A binder for this site on 7-methyl-GTP pyrophosphatase from Photobacterium profundum faces a mixed surface. Aromatic and aliphatic side chains lie among charged ones, spread over helices and loops. The chemical problem is to cover the greasy groups without leaving their polar neighbours cut off from both water and a partner.

The target sequence is: MTQPLLLASTSPFRKVLLDKFQYPFETANPNTDESSFSGESAEALVQRLAEQKAKACGNNYPEHLIIGSDQVCVINGKIIGKPHTVENACLQLKAASGQIVTFYTGLCLYNAKTGQSDVICEPFHVHFRQLTEQEIERYIEREMPLYCAGSFMCEGLGIALFNKLEGRDPNTLIGLPLIALREMLEKQGISIL

The starting design, a 74-residue minibinder, is: YRLEDFSLPFQRFIRFGMREYRYFVALLRSSGREPTDETMASYIEWTAHSLQGDDEEMVALYKAVLRDFLEAQR

Co-folded model of the target and the binder:
Amino acid sequence: MTQPLLLASTSPFRKVLLDKFQYPFETANPNTDESSFSGESAEALVQRLAEQKAKACGNNYPEHLIIGSDQVCVINGKIIGKPHTVENACLQLKAASGQIVTFYTGLCLYNAKTGQSDVICEPFHVHFRQLTEQEIERYIEREMPLYCAGSFMCEGLGIALFNKLEGRDPNTLIGLPLIALREMLEKQGISIL
Amino acid sequence: YRLEDFSLPFQRFIRFGMREYRYFVALLRSSGREPTDETMASYIEWTAHSLQGDDEEMVALYKAVLRDFLEAQR
């Protein structure tokens, strides 16, 4: 007898990603505090938040396998948010130029029935080419990425900014590590295939 | 109304929401689904809160205006 599956997220993007498995699941709002701790690394943060989101749903879903996830963007060792202004977007893209921008995605599968928790951090590396100031300005004018962490969108014109995209799973970059999740589900007795 | 009738920051929020919707629809189709009224509404709700935060008046305005422009594209 298999346990029901819950996605502890209100993100329609994560819901659509999980739909790729064609396996029934419910969704719930974890309603958790996403604040970082002083001195906490990006890897520790996303793993902690992924686990907190999954466990927050445990009391209302005590028989479920619960999926939690969280993601941050890191440039030059710093967690980077949305720029909000053209000036900040320029600064973020100048910092990314010629560097590797890494998205760290935490993933937790929490078994609310047994109390077992499986947590990982999966990186996805975006290798930026050297960008001129003119290229940065033109990109911002055309894409206006003021509400994207790191000031770029991989799915659009942003592809022109990179040397390569490097990672295990492109779904991880979007927000949910599906290859890793399949492995976690298998350990809990759920076979997608 | 026209998008130009709103403040420039608001126009930018709407254009961003419309552009990202295309990526959301592409993601839906890559998973074997088509957009529905429900998936559009879910996207609009998420994006409005992501961009406008807890400003309920701005969230409501953004949702209504974004929905109108996305509906017009169909």

Every effect described here rests on a model's assessment of a predicted interface, so structures and outcomes alike are computed rather than measured. Each step modifies the incumbent, the best design so far, and is compared with it. Substitutions are always in the binder, and target residues are marked as such.

## Step 1: F13V

Binder F13, in helix 1, rests against target Y147, and F13V trades its ring for a small branched side chain. The predicted call is enhanced binding, and the variant becomes the incumbent. Valine still touches target Y147, which suggests that a compact nonpolar group is enough here, though the contacts do not explain why it does better.

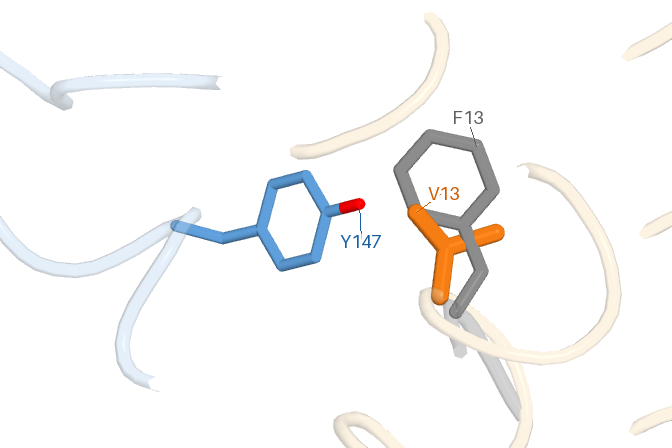
F13V is shown beside target Y147, with the old side chain gray, the new one orange and the target blue. Each close-up shows one of several predicted models, with close polar atoms joined by dashes; some don't hold up in repeat predictions, and the text doesn't count them.

## Step 2: V13E and R19I

V13E puts a charge against target Y147. R19I, also in helix 1, replaces an arginine that forms a salt bridge with target E143 and hydrogen-bonds to its backbone. For this variant, predicted affinity falls sharply, and the incumbent stays.

E13 hydrogen-bonds to target Y147, while I19 meets target M153 but cannot bond to E143. Binder F16 also shifts from target C148 and M153 toward M144 and L146. The lost polar bonds or the cost of partly burying a carboxylate could each be responsible.

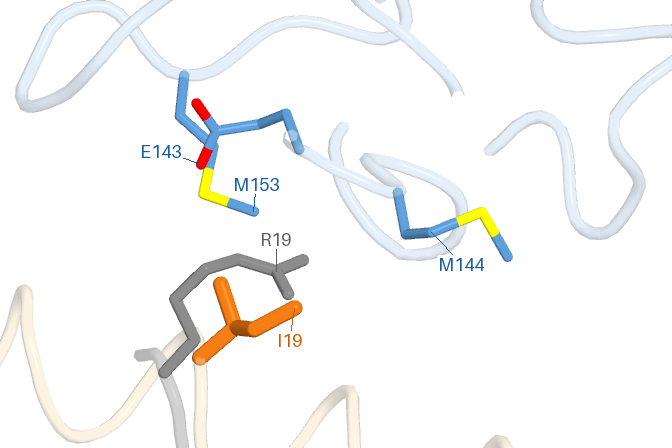
R19I is shown with target E143, M144 and M153.

## Step 3: R19N and S31A

R19N shortens the residue bonded to target E143, and S31A removes a helix 1 hydroxyl from a side chain that only grazes target V16 and K20. The variant shows better predicted binding, and both substitutions carry forward.

N19 keeps the backbone hydrogen bond without the salt bridge, A31 settles against target K20, and binder R12 gains contact with target V86, M144 and L146. The salt bridge therefore seems dispensable, although neither substitution can be credited alone.

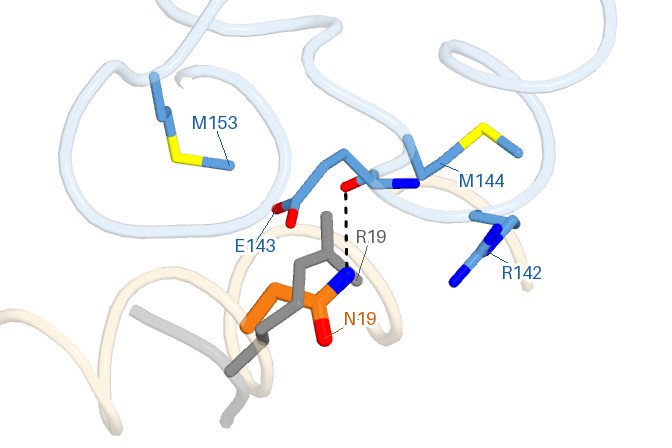
R19N is shown with target R142, E143, M144 and M153.

## Step 4: R12F and W46Y

R12F alters the helix 1 residue lying on target V86, M144 and L146. W46Y shrinks the helix 2 ring that covers target T10, S11, P12 and F13. Following these substitutions, the binder is expected to bind less tightly, so neither is kept.

Both new rings reach the same partners as before, and binder R33 stops packing against target D19. Tyrosine may cover its patch less fully than tryptophan, but the contacts give no clear explanation.

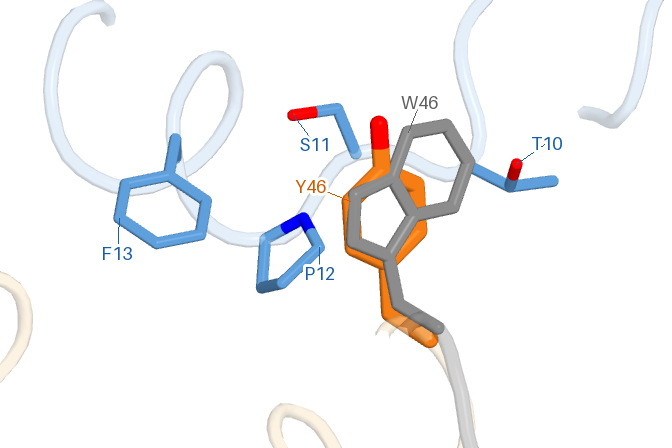
W46Y is shown with target T10, S11, P12 and F13.

## Step 5: R33E, Y43W and W46M

R33E reverses a loop charge that pairs with target D19 and lies near target K15. In helix 2, Y43W enlarges a ring touching target F13, and W46M replaces the tryptophan spanning target T10 to F13. Swapped into the incumbent, the trio severely impairs modelled binding and is dropped.

E33 now sets a negative charge beside target D19. W43 still meets target F13, but M46 reaches only target P12, and binder R12 and V13 lose contacts too. Charge repulsion and reduced coverage are both plausible causes.

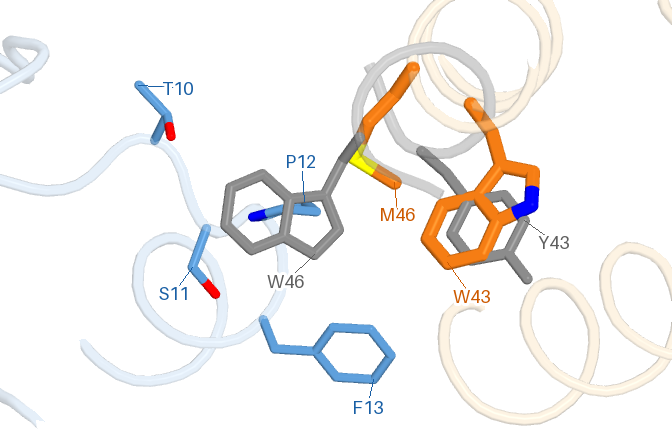
W46M and Y43W are shown with target T10, S11, P12 and F13.

## Step 6: Y23G, R33Q and S50E

Y23G removes a helix 1 ring that hydrogen-bonds to target E143 and lies against target M153, E155 and G156. R33Q neutralizes the partner of target D19, and S50E lengthens a helix 2 residue at the edge of target K82's reach. The prediction is slightly enhanced binding, making this the new incumbent.

G23 hardly meets target E155, and binder Q52 loses its hold on target H84. However, Q33 hydrogen-bonds to target D19 with no like charge near K15, and E50 forms a salt bridge with target K82. These polar gains may just outweigh the losses, though their shares cannot be separated.

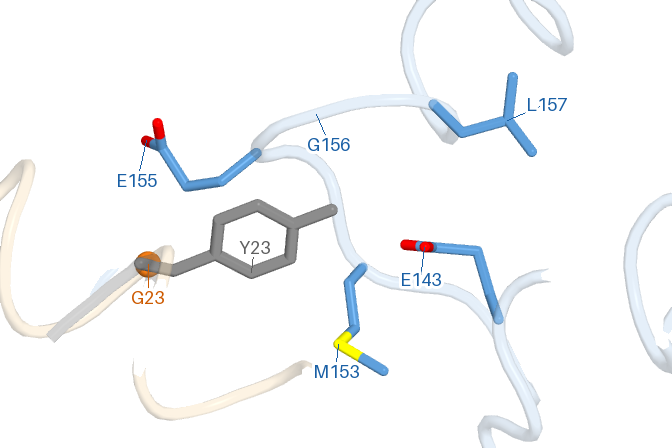
Y23G is shown with target E143, M153, E155, G156 and L157.

## Step 7: G23R

G23R places a long, positive side chain where glycine only brushes target E155. Predicted affinity stays about level, and glycine remains. R23 forms a salt bridge with target E155, but binder R12 loses target M144 and L146, and binder R15 loses its hydrogen bond to the target E141 backbone. The local gain may be cancelled along the helix.

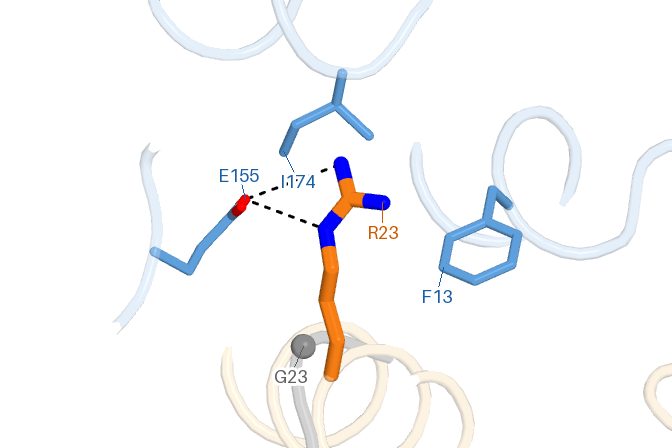
G23R is shown with target F13, E155 and I174.

## Step 8: L51V

L51V shortens a helix 2 side chain that leans on target Y147. The variant shows better computed binding and takes over as incumbent.

V51 keeps that contact and adds a hydrogen bond from its own backbone to target Y147. Binder E50 now touches the same tyrosine, and binder N19 nestles against target E143 and M153, while target L146 and C148 lose binder R12 and F16, respectively. A shorter side chain probably lets the helix approach more closely.

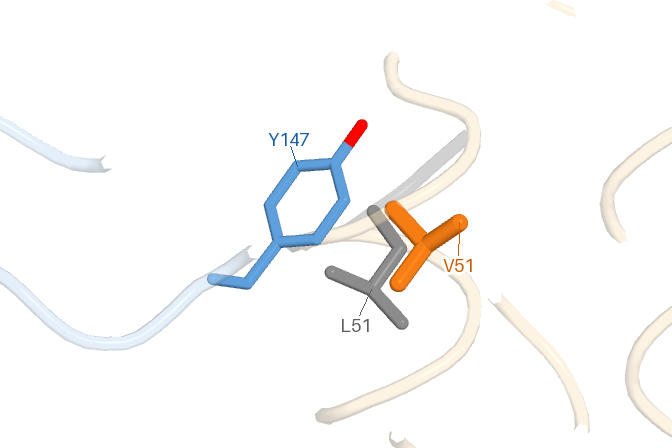
L51V is shown beside target Y147.

## Step 9: F16Y and V51T

F16Y adds a hydroxyl to the helix 1 ring among target P145, Y147 and M153, and V51T introduces another beside target Y147. The resulting binder is expected to bind about as tightly as the incumbent, which stays. The contacts persist, including the backbone hydrogen bond, suggesting that shape matters more here than a little added polarity.

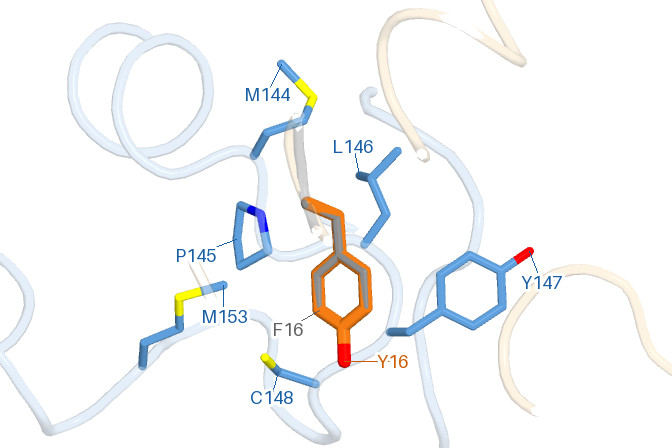
F16Y is shown with target M144 through C148 and M153.

## Step 10: F24Y

F24Y modifies the helix 1 ring that sits on target P12, F13 and V16. The substitution does not appreciably alter predicted binding and is not adopted. Tyrosine meets the same residues, so the ring presumably does the work.

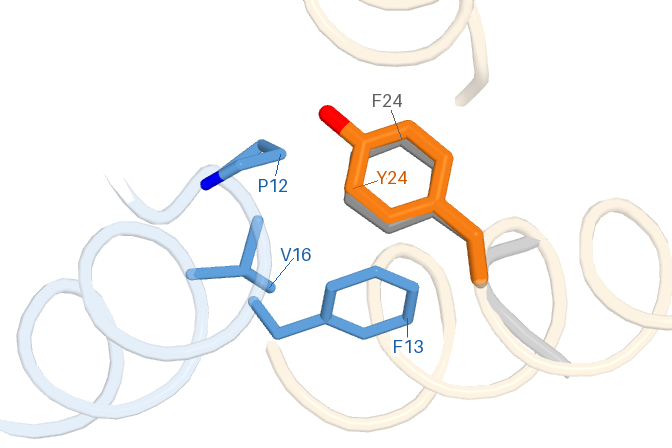
F24Y is shown with target P12, F13 and V16.

## Step 11: A31W

A31W puts a bulky indole where a methyl group touches target K20. The predicted call is reduced binding, so alanine stays. W31 reaches target K20 and Q22, but binder Q33 loses its hydrogen bond to target D19, and binder L27 and N19 part from target F13 and M153, respectively. The extra bulk likely disturbs how helix 1 is seated.

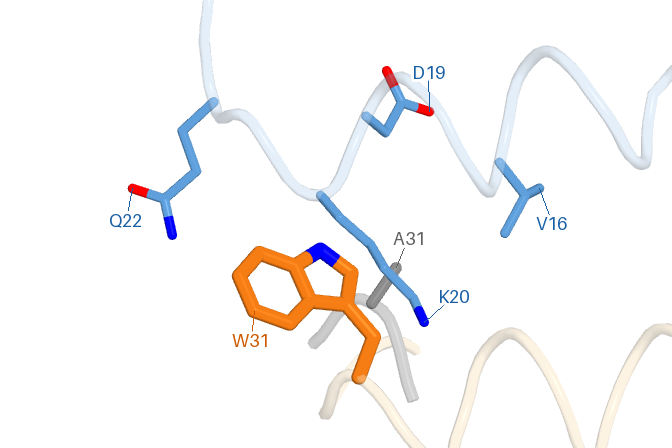
A31W is shown with target V16, D19, K20 and Q22.

## Step 12: N19S

N19S trims a residue that hydrogen-bonds to the backbone of target R142 and E143 and touches target E143 and M153. Modelled affinity holds roughly steady, and the incumbent is unchanged. Serine keeps the target E143 backbone bond and the M153 contact. Arginine, asparagine and serine all make that bond, whereas isoleucine does not, so it may be this position's main contribution.

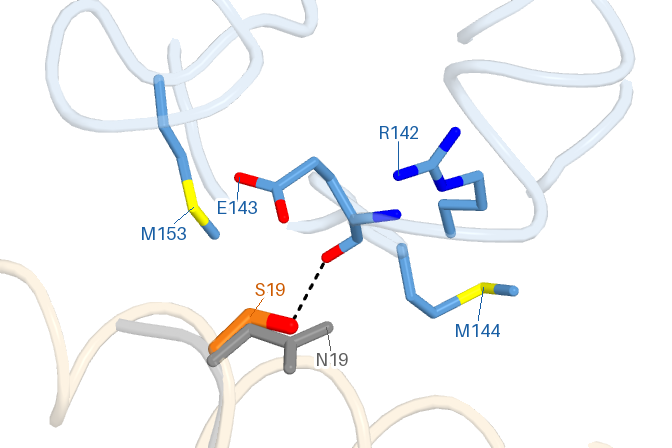
N19S is shown with target R142, E143, M144 and M153.

## Step 13: E50Y

E50Y replaces the glutamate that pairs with target K82 and touches target Y147. The variant shows poorer predicted binding and is set aside.

Y50 contacts target Y147 and bonds to it through the binder backbone, but V51 loses those same interactions, and binder A31 leaves target K20. The salt bridge also disappears. New contacts, including a hydrogen bond from binder H49 to target K82, apparently fail to compensate.

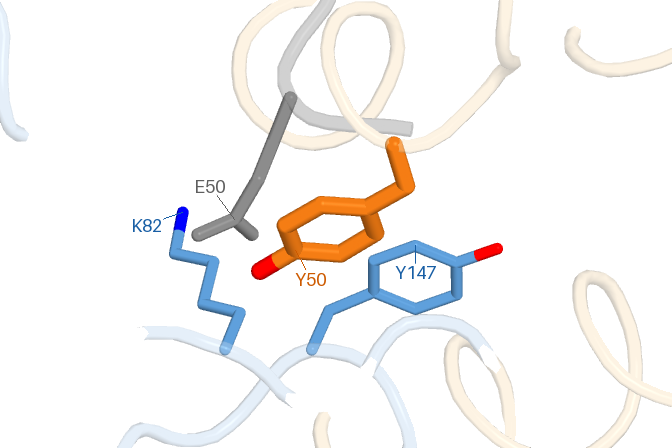
E50Y is shown with target K82 and Y147.

## Step 14: F69Y

F69Y adds a hydroxyl to a helix 3 residue with no persistent target contact. The binder is expected to bind about as tightly as before, and F69 is retained. Tyrosine also stays clear of the target, which probably explains the indifference.

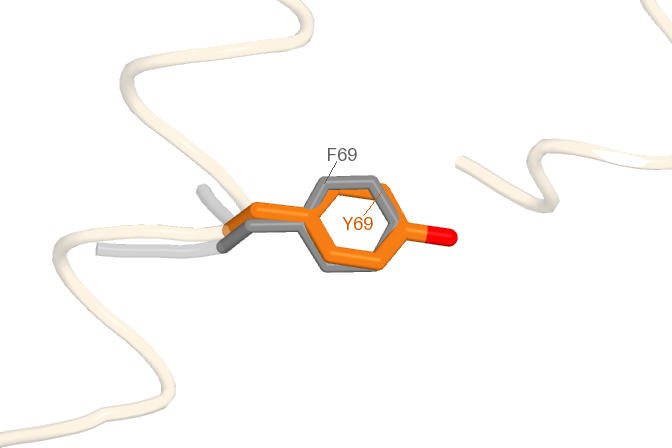
F69Y is shown with no target residue close enough to draw.

## What the predictions favor

The best design overall comes from step 8 and carries F13V, R19N, Y23G, S31A, R33Q, S50E and L51V. It is predicted to bind far better than the start, with a confidently modelled interface.

Its sequence is: YRLEDFSLPFQRVIRFGMNEYRGFVALLRSAGQEPTDETMASYIEWTAHEVQGDDEEMVALYKAVLRDFLEAQR

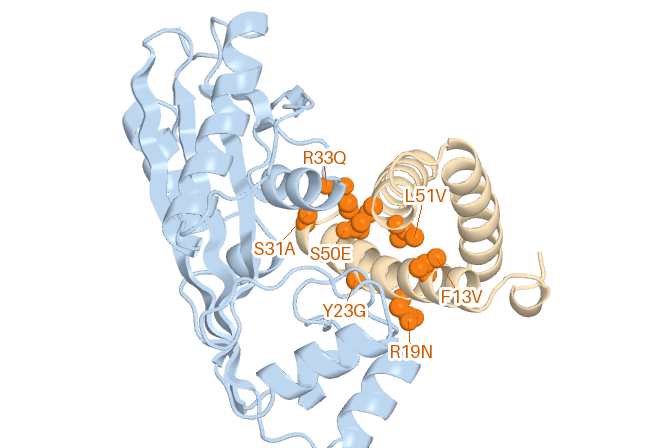
The final complex is shown with the target pale blue, the binder pale orange and side chains that differ from the start as orange spheres.

The predictions favor nonpolar cover for two patches. Binder F24, L27, L28, Y43 and W46 enclose the region around target P12, F13 and V16. Around target Y147, they favor small branched residues at binder positions 13 and 51, alongside an aromatic ring at 16. Added hydroxyls appear tolerated at 16, 24 and 51.

Around these patches, the favored design matches polar partners: a short hydrogen-bonding residue at binder position 19 for the target E143 backbone, glutamine at 33 for target D19, and glutamate at 50 for target K82. Binder R15 pairs with target E141, R12 lies on target V86 and M144, and position 23 needs no large side chain.

The predictions argue against bulk at binder position 31 and tyrosine at 50. Less certainly, because these substitutions come in combinations, they also disfavor acids at 13 or 33, nonpolar residues at 12 or 19, and replacing W46 with something smaller.